Scientist: The target is a Kocuria protein of the 4'-phosphopantetheinyl transferase superfamily: MGAVGVVALCAEGQVGIDIEAAGSAAFVGFDDVALHPAEHCTTDEERTRLWVRKEAILKAHGTGLVTDPRELRLDDDGTVLEGPPATVIDLDMGPGWTCAVAVTPPGPIKTVLV

The starting antibody Fv is: VH: QVQLVQSGAEVKKPGASVKVSCKASGYTLTSLNIHWVRQAPGQGLEYMGWINFTSGNTNYAQKFQGRVTMTRDTSISTVYMEVRRLRSDDTAVYYCATLQNFSSVWGQGTLVTVSS VL: DIVMTQSPSSLSASVGDRVTITCRASQNISIHLHWYQHEPGKAPKLLIYAASNLQGGVTSRFSGSGSGTDFTLTISTLQPEDFATYYCLQYYESPRTFGGGTKVDIK

Backbone model:
């Protein structure tokens, strides 16, 4: 991210963060390994957004609760509809990047520019 | 602390179009969907759809598909919602909002009156 | 679309009353329902998220319960500022849908 870095802190609970180049989750078979049956993606940008959100959530839970991203179902805003609970938000890190931060247990996330 | 500020009230004739703006202000690094909701006089809240601020992707409730267009201008942190071919039953207060997770950030509302 | 049926559509109550408002979903939506308070001329205000969780800054007089298809908002001791219209919103399936609203009027 050029001269911009991201740090995620949580006083109680756990945090995960993920960042990828925009559209980088595009490979044959992505939907079969990453999507919950009720989730649909039509573009590589949508796939990457969903992947980055799920990775942030999985990192926040660590190795304990979910190892299969298909068990998570997210709505269009990133709300966890099925799977272990967490809160995830997208971070706007500029063109070309897709970034999300998640916390467990679910709760408000505030962003601060330093 | 994001705030959403909408454009002012409009009076339109049937058949015209209206374009309501919603400007995000305050400090944020968050890429959010901006949702649109309306309320006609004497009626309940009606969900219209959303636009993603960063990507420009949209999703419309079926009732509004084909008459409503949402766009954005990232350089001024603003989304737009346009209703074409206005009818008298499009008279309503139109709200933009974030509805994600624990968010409760709403614009102040924009009254659109459609009368002949 | 998931239909959300609110009851009652309106009610009259006095300050100090206990008020109960219900929402029924046309299909199982798990806990994916919010409750909003709305006064004409103001923006809607989130009270209860995910069926039962009190939003920060909202008085504990409000509580929510239910899962699946039947949900309840309760105001334990009605105050003058609570006279408004209340809406449920499901977010389990797209498009999101509101209930028809419950107007709470002063008696």
């Amino acid at each position: 991210m050029g001269a911009v870095g991201v740090v995620a802190l949580c006083a109680e609970g756990q945090v995960g963060i993920d960042i990828e180049a925009a559209g980088s989750a595009a490979f044959v078979g992505f939907d079969d390994v990453a999507l919950h049956p009720a989730e649909h993606c039509t573009t590589d940008e949508e796939r990457t957004r969903l992947w980055v959100r799920k990775e942030a959530i999985l990192k926040a839970h660590g190795t304990g609760l979910v190892t299969d991203p298909r068990e998570l179902r997210l709505d269009d805003d990133g709300t966890v509809l099925e799977g272990p609970p967490a809160t995830v938000i997208d971070l706007d890190m500029g063109p070309g990047w897709t970034c999300a931060v998640a916390v467990t247990p679910p709760g408000p996330i505030k962003t601060v520019l330093v | 602390q994001v705030q959403l500020v909408q454009s002012g009230a409009e009076v339109k004739k049937p058949g015209a179009s209206v374009k309501v703006s919603c400007k995000a202000s305050g400090y944020t690094l968050t890429s959010l969907n901006i949702h649109w909701v309306r309320q006609a006089p004497g009626q309940g809240l009606e969900y219209m759809g959303w636009i993603n601020f960063t990507s420009g992707n949209t999703n419309y409730a079926q009732k509004f598909q084909g008459r409503v267009t949402m766009t954005r201008d990232t350089s001024i942190s603003t989304v737009y919602m346009e209703v074409r071919r206005l009818r008298s039953d499009d008279t309503a207060v139109y709200y933009c909002a974030t509805l994600q997770n624990f968010s409760s950030v709403w614009g102040q509302g924009t009254l659109v009156t459609v009368s002949s | 679309d998931i239909v959300m049926t609110q009851s009652p559509s309106s009610l009259s109550a006095s300050v100090g009353d206990r008020v109960t408002i219900t929402c029924r979903a046309s299909q199982n939506i798990s806990i994916h329902l919010h409750w909003y308070q709305h006064e004409p001329g103001k923006a809607p205000k989130l009270l209860i998220y995910a069926a039962s969780n009190l939003q920060g800054g909202v008085t504990s007089r409000f509580s929510g319960s239910g899962s699946g298809t039947d949900f309840t908002l309760t105001i334990s001791t009605l105050q003058p500022e609570d006279f408004a219209t209340y809406y449920c919103l499901q977010y389990y399936e797209s498009p999101r849908t509101f209930g028809g609203g419950t107007k709470v009027d002063i008696k």

Where does it sit?

Colleague: Numbering sequentially along each chain, VL meets the target's R73 to E82 stretch. VH shares its aspartates D76 and D77, pairs backbone to backbone with D90 and D92, and reaches the loop around P108. Structures and binding changes alike are computed, with nothing measured in the lab.

Scientist: What does VH Y27->F/W50->R do?

Colleague: Predicted binding is essentially unchanged. VH position 27 has no lasting contact either way. VH W50 hydrogen-bonds and packs with target D76; arginine forms a salt bridge instead, apparently an even trade.

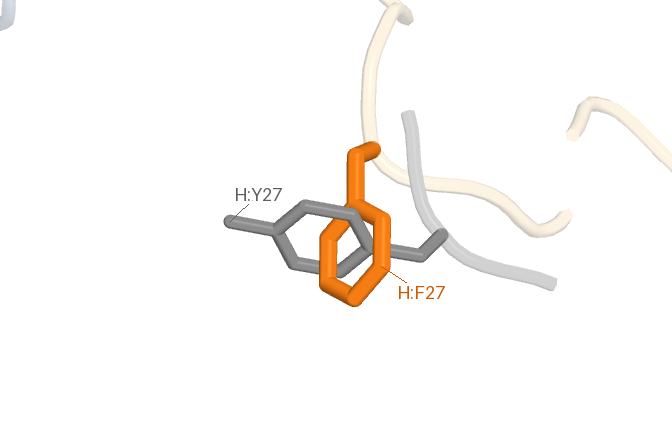
VH Y27->F, with no target residue near enough to draw; close-ups show old side chains gray, new ones orange and target residues blue. Each close-up shows one of several predicted models, with close polar atoms joined by dashes; some don't hold up in repeat predictions, and the text doesn't count them.

Scientist: And VH T30->S/N57->Q?

Colleague: This design ranks level with the start. Serine, like threonine, only grazes target I89, D90, D92 and T111. The longer VH Q57 hydrogen-bonds to target E46, while VH F102 loses its packing on target T87.

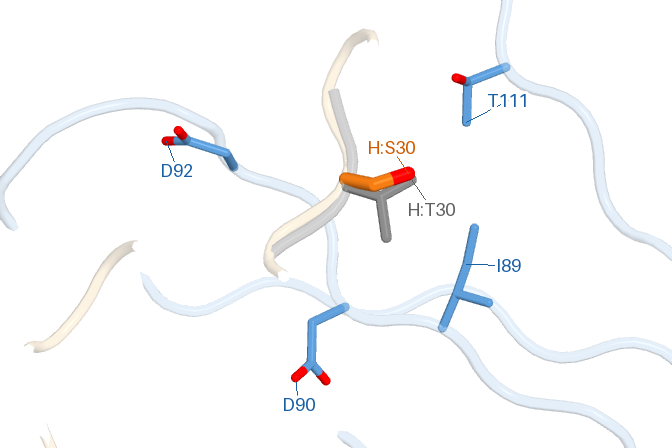
VH T30->S beside target I89, D90, D92 and T111.

Scientist: What about VH T30->S/VL R96->N?

Colleague: It ranks far worse, with no reliable pose. Since that serine was just tolerated, suspicion falls on VL N96. Short and neutral, it cannot replace arginine's salt bridges to target D75 and D77.

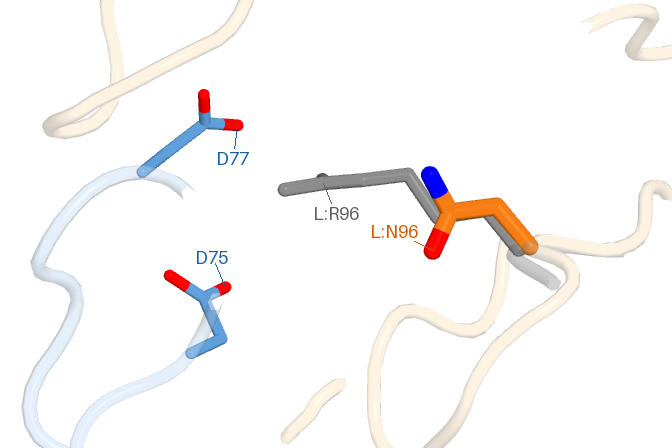
VL R96->N, laid onto the earlier pose, with target D75 and D77.

Scientist: How does VH L29->F/N101->E fare?

Colleague: The modelled interaction holds steady. VH F29 keeps the backbone hydrogen bond to target D92 and adds packing on V112 and L113. VH position 101, in CDR-H3, shifts from target T87 to T79. The extra packing brings no net gain.

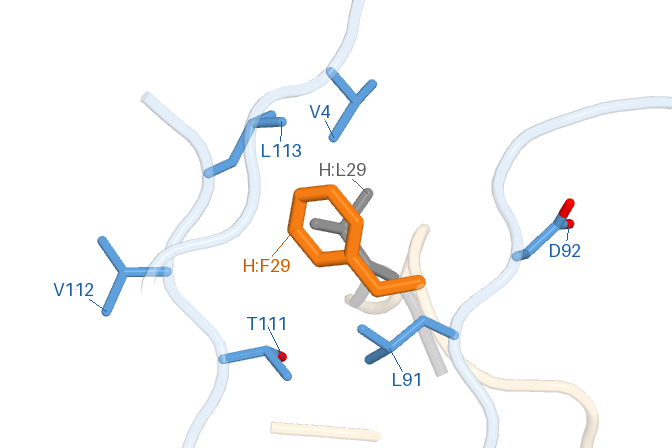
VH L29->F among target residues including D92, V112 and L113.

Scientist: And VH L29->M/F102->W?

Colleague: That is predicted to weaken binding. VH M29 loses the backbone bond to target D92. VH F102 lies against target T87, P106, G107 and P108, whereas the bulkier tryptophan keeps only T87 and P108. Either loss could matter.

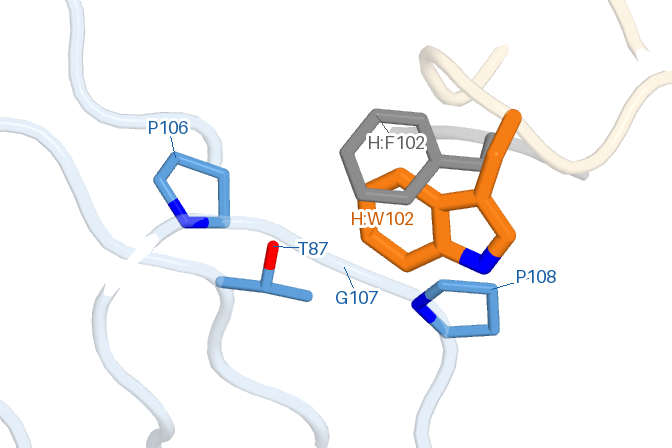
VH F102->W with target T87, P106, G107 and P108.

Scientist: What happens with VH S31->F/VL H32->Y?

Colleague: Predicted binding is much weaker, and the pose is too uncertain to read. In the incumbent, still the start, VH S31 pairs its backbone with target D90, and VL H32 packs on target L81 and hydrogen-bonds to its backbone. Either larger side chain might crowd its site.

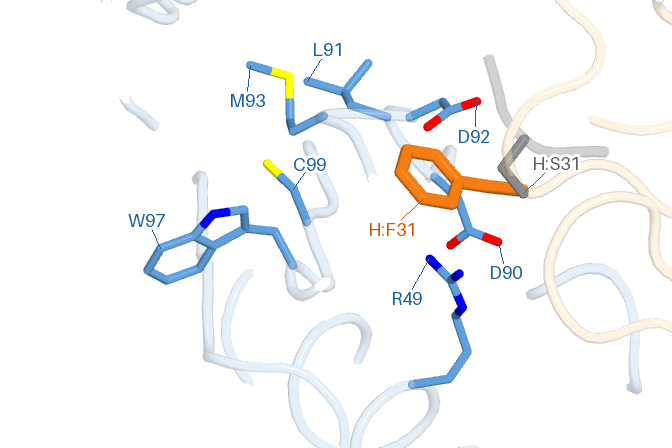
VH S31->F, laid onto the earlier pose, near target residues including R49, D90 and D92.

Scientist: What about VL H32->F/R96->K?

Colleague: It ranks about the same. VL F32 gives up the hydrogen bond but packs on target T79 and L81. Lysine keeps the positive charge and the bridge to target D77, though not D75. VL Y91 and Y92 lose contacts with target L81 and E82, respectively, at no evident net cost.

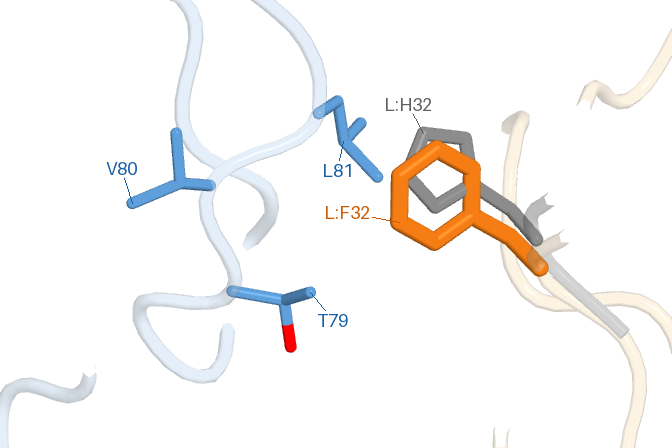
VL H32->F against target T79, V80 and L81.

Scientist: And VH N101->F/VL H32->M?

Colleague: These edits are expected to reduce affinity sharply, and no dependable pose emerges. They replace a small polar residue on target T87 and a ring on target L81. Unwelcome bulk or the missing ring could be responsible; this design cannot separate them.

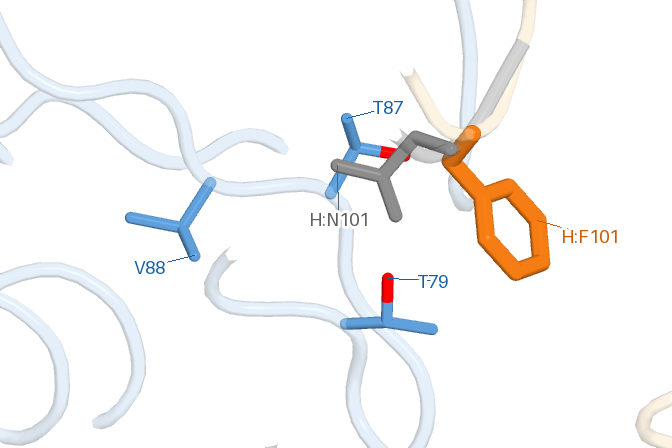
VH N101->F, laid onto the earlier pose, with target T79, T87 and V88.

Scientist: How about VH N52->R/Q100->R?

Colleague: The modelled interaction gets stronger, so this becomes the incumbent. VH N52 had no lasting contact; arginine reaches the backbone of target D76, despite lying near the positive R49 and R53. VH R100 packs on target I89, where glutamine hydrogen-bonded and packed with D77. Long, positive side chains plausibly suit this aspartate-rich surface, though the credit cannot be divided.

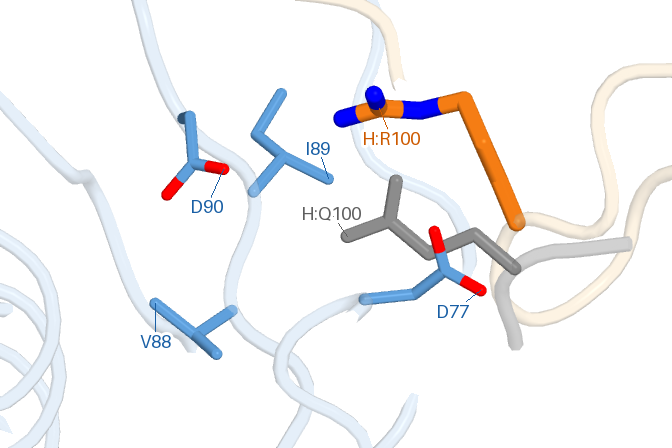
VH Q100->R with target D77, V88, I89 and D90.

Scientist: What does VH N101->E/VL R96->K do on that background?

Colleague: Predicted binding is stronger, and both edits carry forward. VH E101 hydrogen-bonds to target T79, which asparagine only brushed, and VL K96 keeps the bridges to target D75 and D77. VH R100 also gains a hydrogen bond to T79, and VH R52 packs on target R49. Both edits appeared earlier in designs that made no headway, so the benefit may depend on their pairing or on the new arginines.

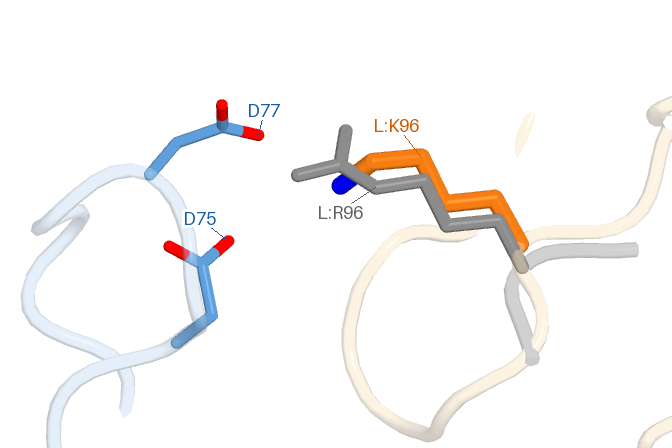
VL R96->K with target D75 and D77.

Scientist: And VH R100->Q/F102->Y?

Colleague: It ranks worse than the incumbent. There, VH R100 hydrogen-bonds to target T79 and the backbones of D77 and V88; the shorter glutamine scarcely reaches D77 and I89. Tyrosine, like tryptophan, loses target P106 and G107. VH R52 and T54 also lose contacts with target D76 and D92, respectively, so the cost may be spread out.

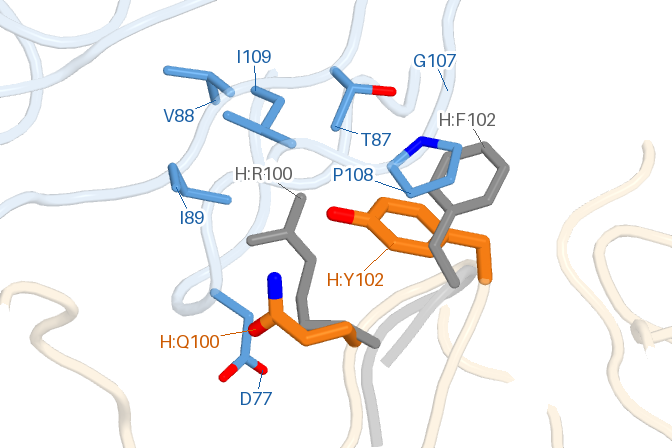
VH R100->Q/F102->Y near target residues including D77, V88, G107 and P108.

Scientist: What about VH S31->K/F102->I?

Colleague: The modelled interaction gets much weaker. VH K31 packs on target D92 but loses the backbone pairing with D90, and isoleucine no longer reaches target P106. VH W50 loses its hydrogen bond to target D76, although VH R52 gains a salt bridge there. Added positive charge apparently cannot make up for a disturbed fit.

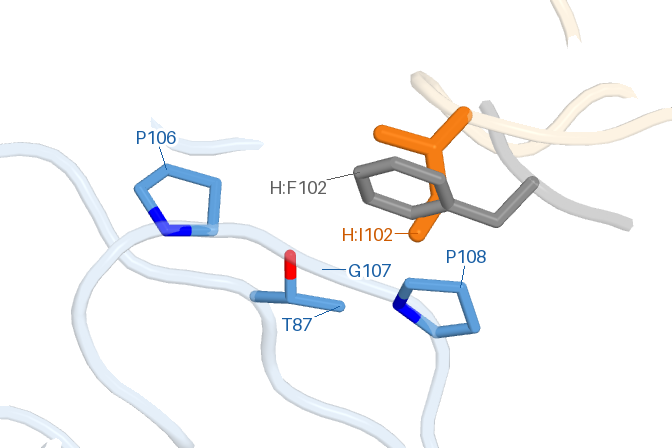
VH F102->I with target T87, P106, G107 and P108.

Scientist: How does VH N33->Y/F102->P come out?

Colleague: Far weaker in predicted binding, with no trustworthy pose. The compact VH N33 hydrogen-bonds to target D77 and the backbone of D76, which tyrosine probably cannot reproduce. Proline removes the aromatic ring from the target's P108 loop and constrains CDR-H3. Either could be enough.

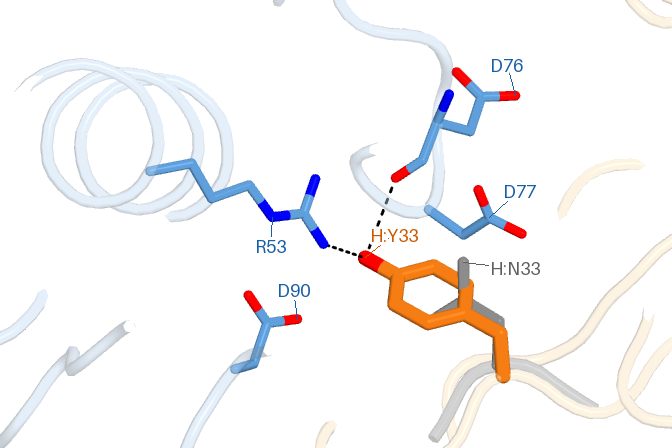
VH N33->Y near target R53, D76, D77 and D90.

Scientist: And VH T30->I/F53->P?

Colleague: This pair is expected to enhance affinity and becomes the incumbent. VH I30 packs on target I89 and T111, where threonine made only glancing contact, so a larger nonpolar side chain seems to fit. VH position 53 has no lasting contact either way, but its neighbour R52 swaps the target's D76 backbone for a salt bridge with D90. Proline may contribute by reshaping CDR-H2.

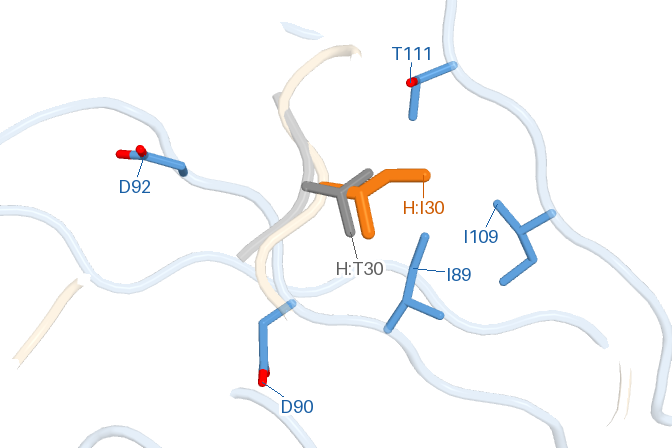
VH T30->I with target I89, D90, D92, I109 and T111.

Scientist: What about VH N57->R/VL E93->D?

Colleague: Predicted binding hardly moves, and the incumbent stays. VH R57 gains a hydrogen bond to target T42 and a salt bridge to E46, while the shorter VL D93 loses glutamate's bridge to target R73. VH R52 also returns from target D90 to D76. Gains and losses may cancel.

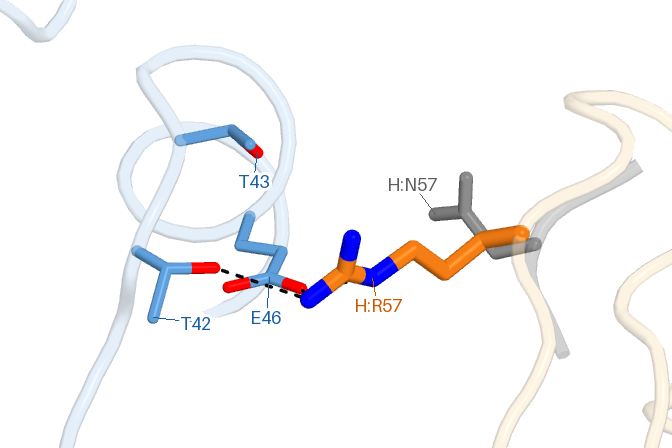
VH N57->R with target T42, T43 and E46.

Scientist: Which design is best overall?

Colleague: The one carrying VH T30->I/N52->R/F53->P/Q100->R/N101->E and VL R96->K. It ranks far better than the start, with a confidently predicted interface: VH: QVQLVQSGAEVKKPGASVKVSCKASGYTLISLNIHWVRQAPGQGLEYMGWIRPTSGNTNYAQKFQGRVTMTRDTSISTVYMEVRRLRSDDTAVYYCATLREFSSVWGQGTLVTVSS VL: DIVMTQSPSSLSASVGDRVTITCRASQNISIHLHWYQHEPGKAPKLLIYAASNLQGGVTSRFSGSGSGTDFTLTISTLQPEDFATYYCLQYYESPKTFGGGTKVDIK

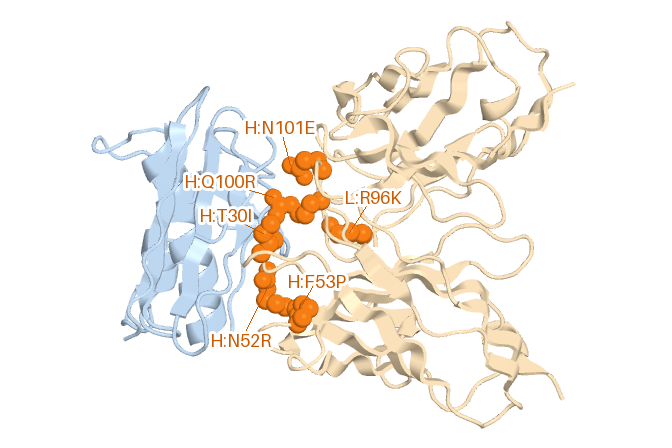
The final complex, target pale blue and binder pale orange, with side chains that differ from the start as orange spheres.

Scientist: So what does this target want from a binder?

Colleague: The predictions favor hydrogen-bond donors and positive charge around target D75 to D77: VH N33, H35 and W50, arginine at VH 100, and lysine or arginine at VL 96. Arginine at VH 52 can reach target D76 or D90. VH 29 and 31 should keep their backbone pairing with target D92 and D90, with isoleucine at VH 30 against I89 and T111.

They also favor phenylalanine at VH 102 on the target's P108 loop, histidine or phenylalanine at VL 32 alongside VL Y91 on target L81, and VL Y92 and E93 at target R73. Glutamate at VH 101 fits in the company of the arginines and VL K96.

Avoid neutralizing VL 96, enlarging VH 31 or 33, putting phenylalanine at VH 101, or replacing VH F102, bearing in mind that each came paired with another edit. Extra contacts at the rim, such as those to target E46, bring no predicted net gain in these designs.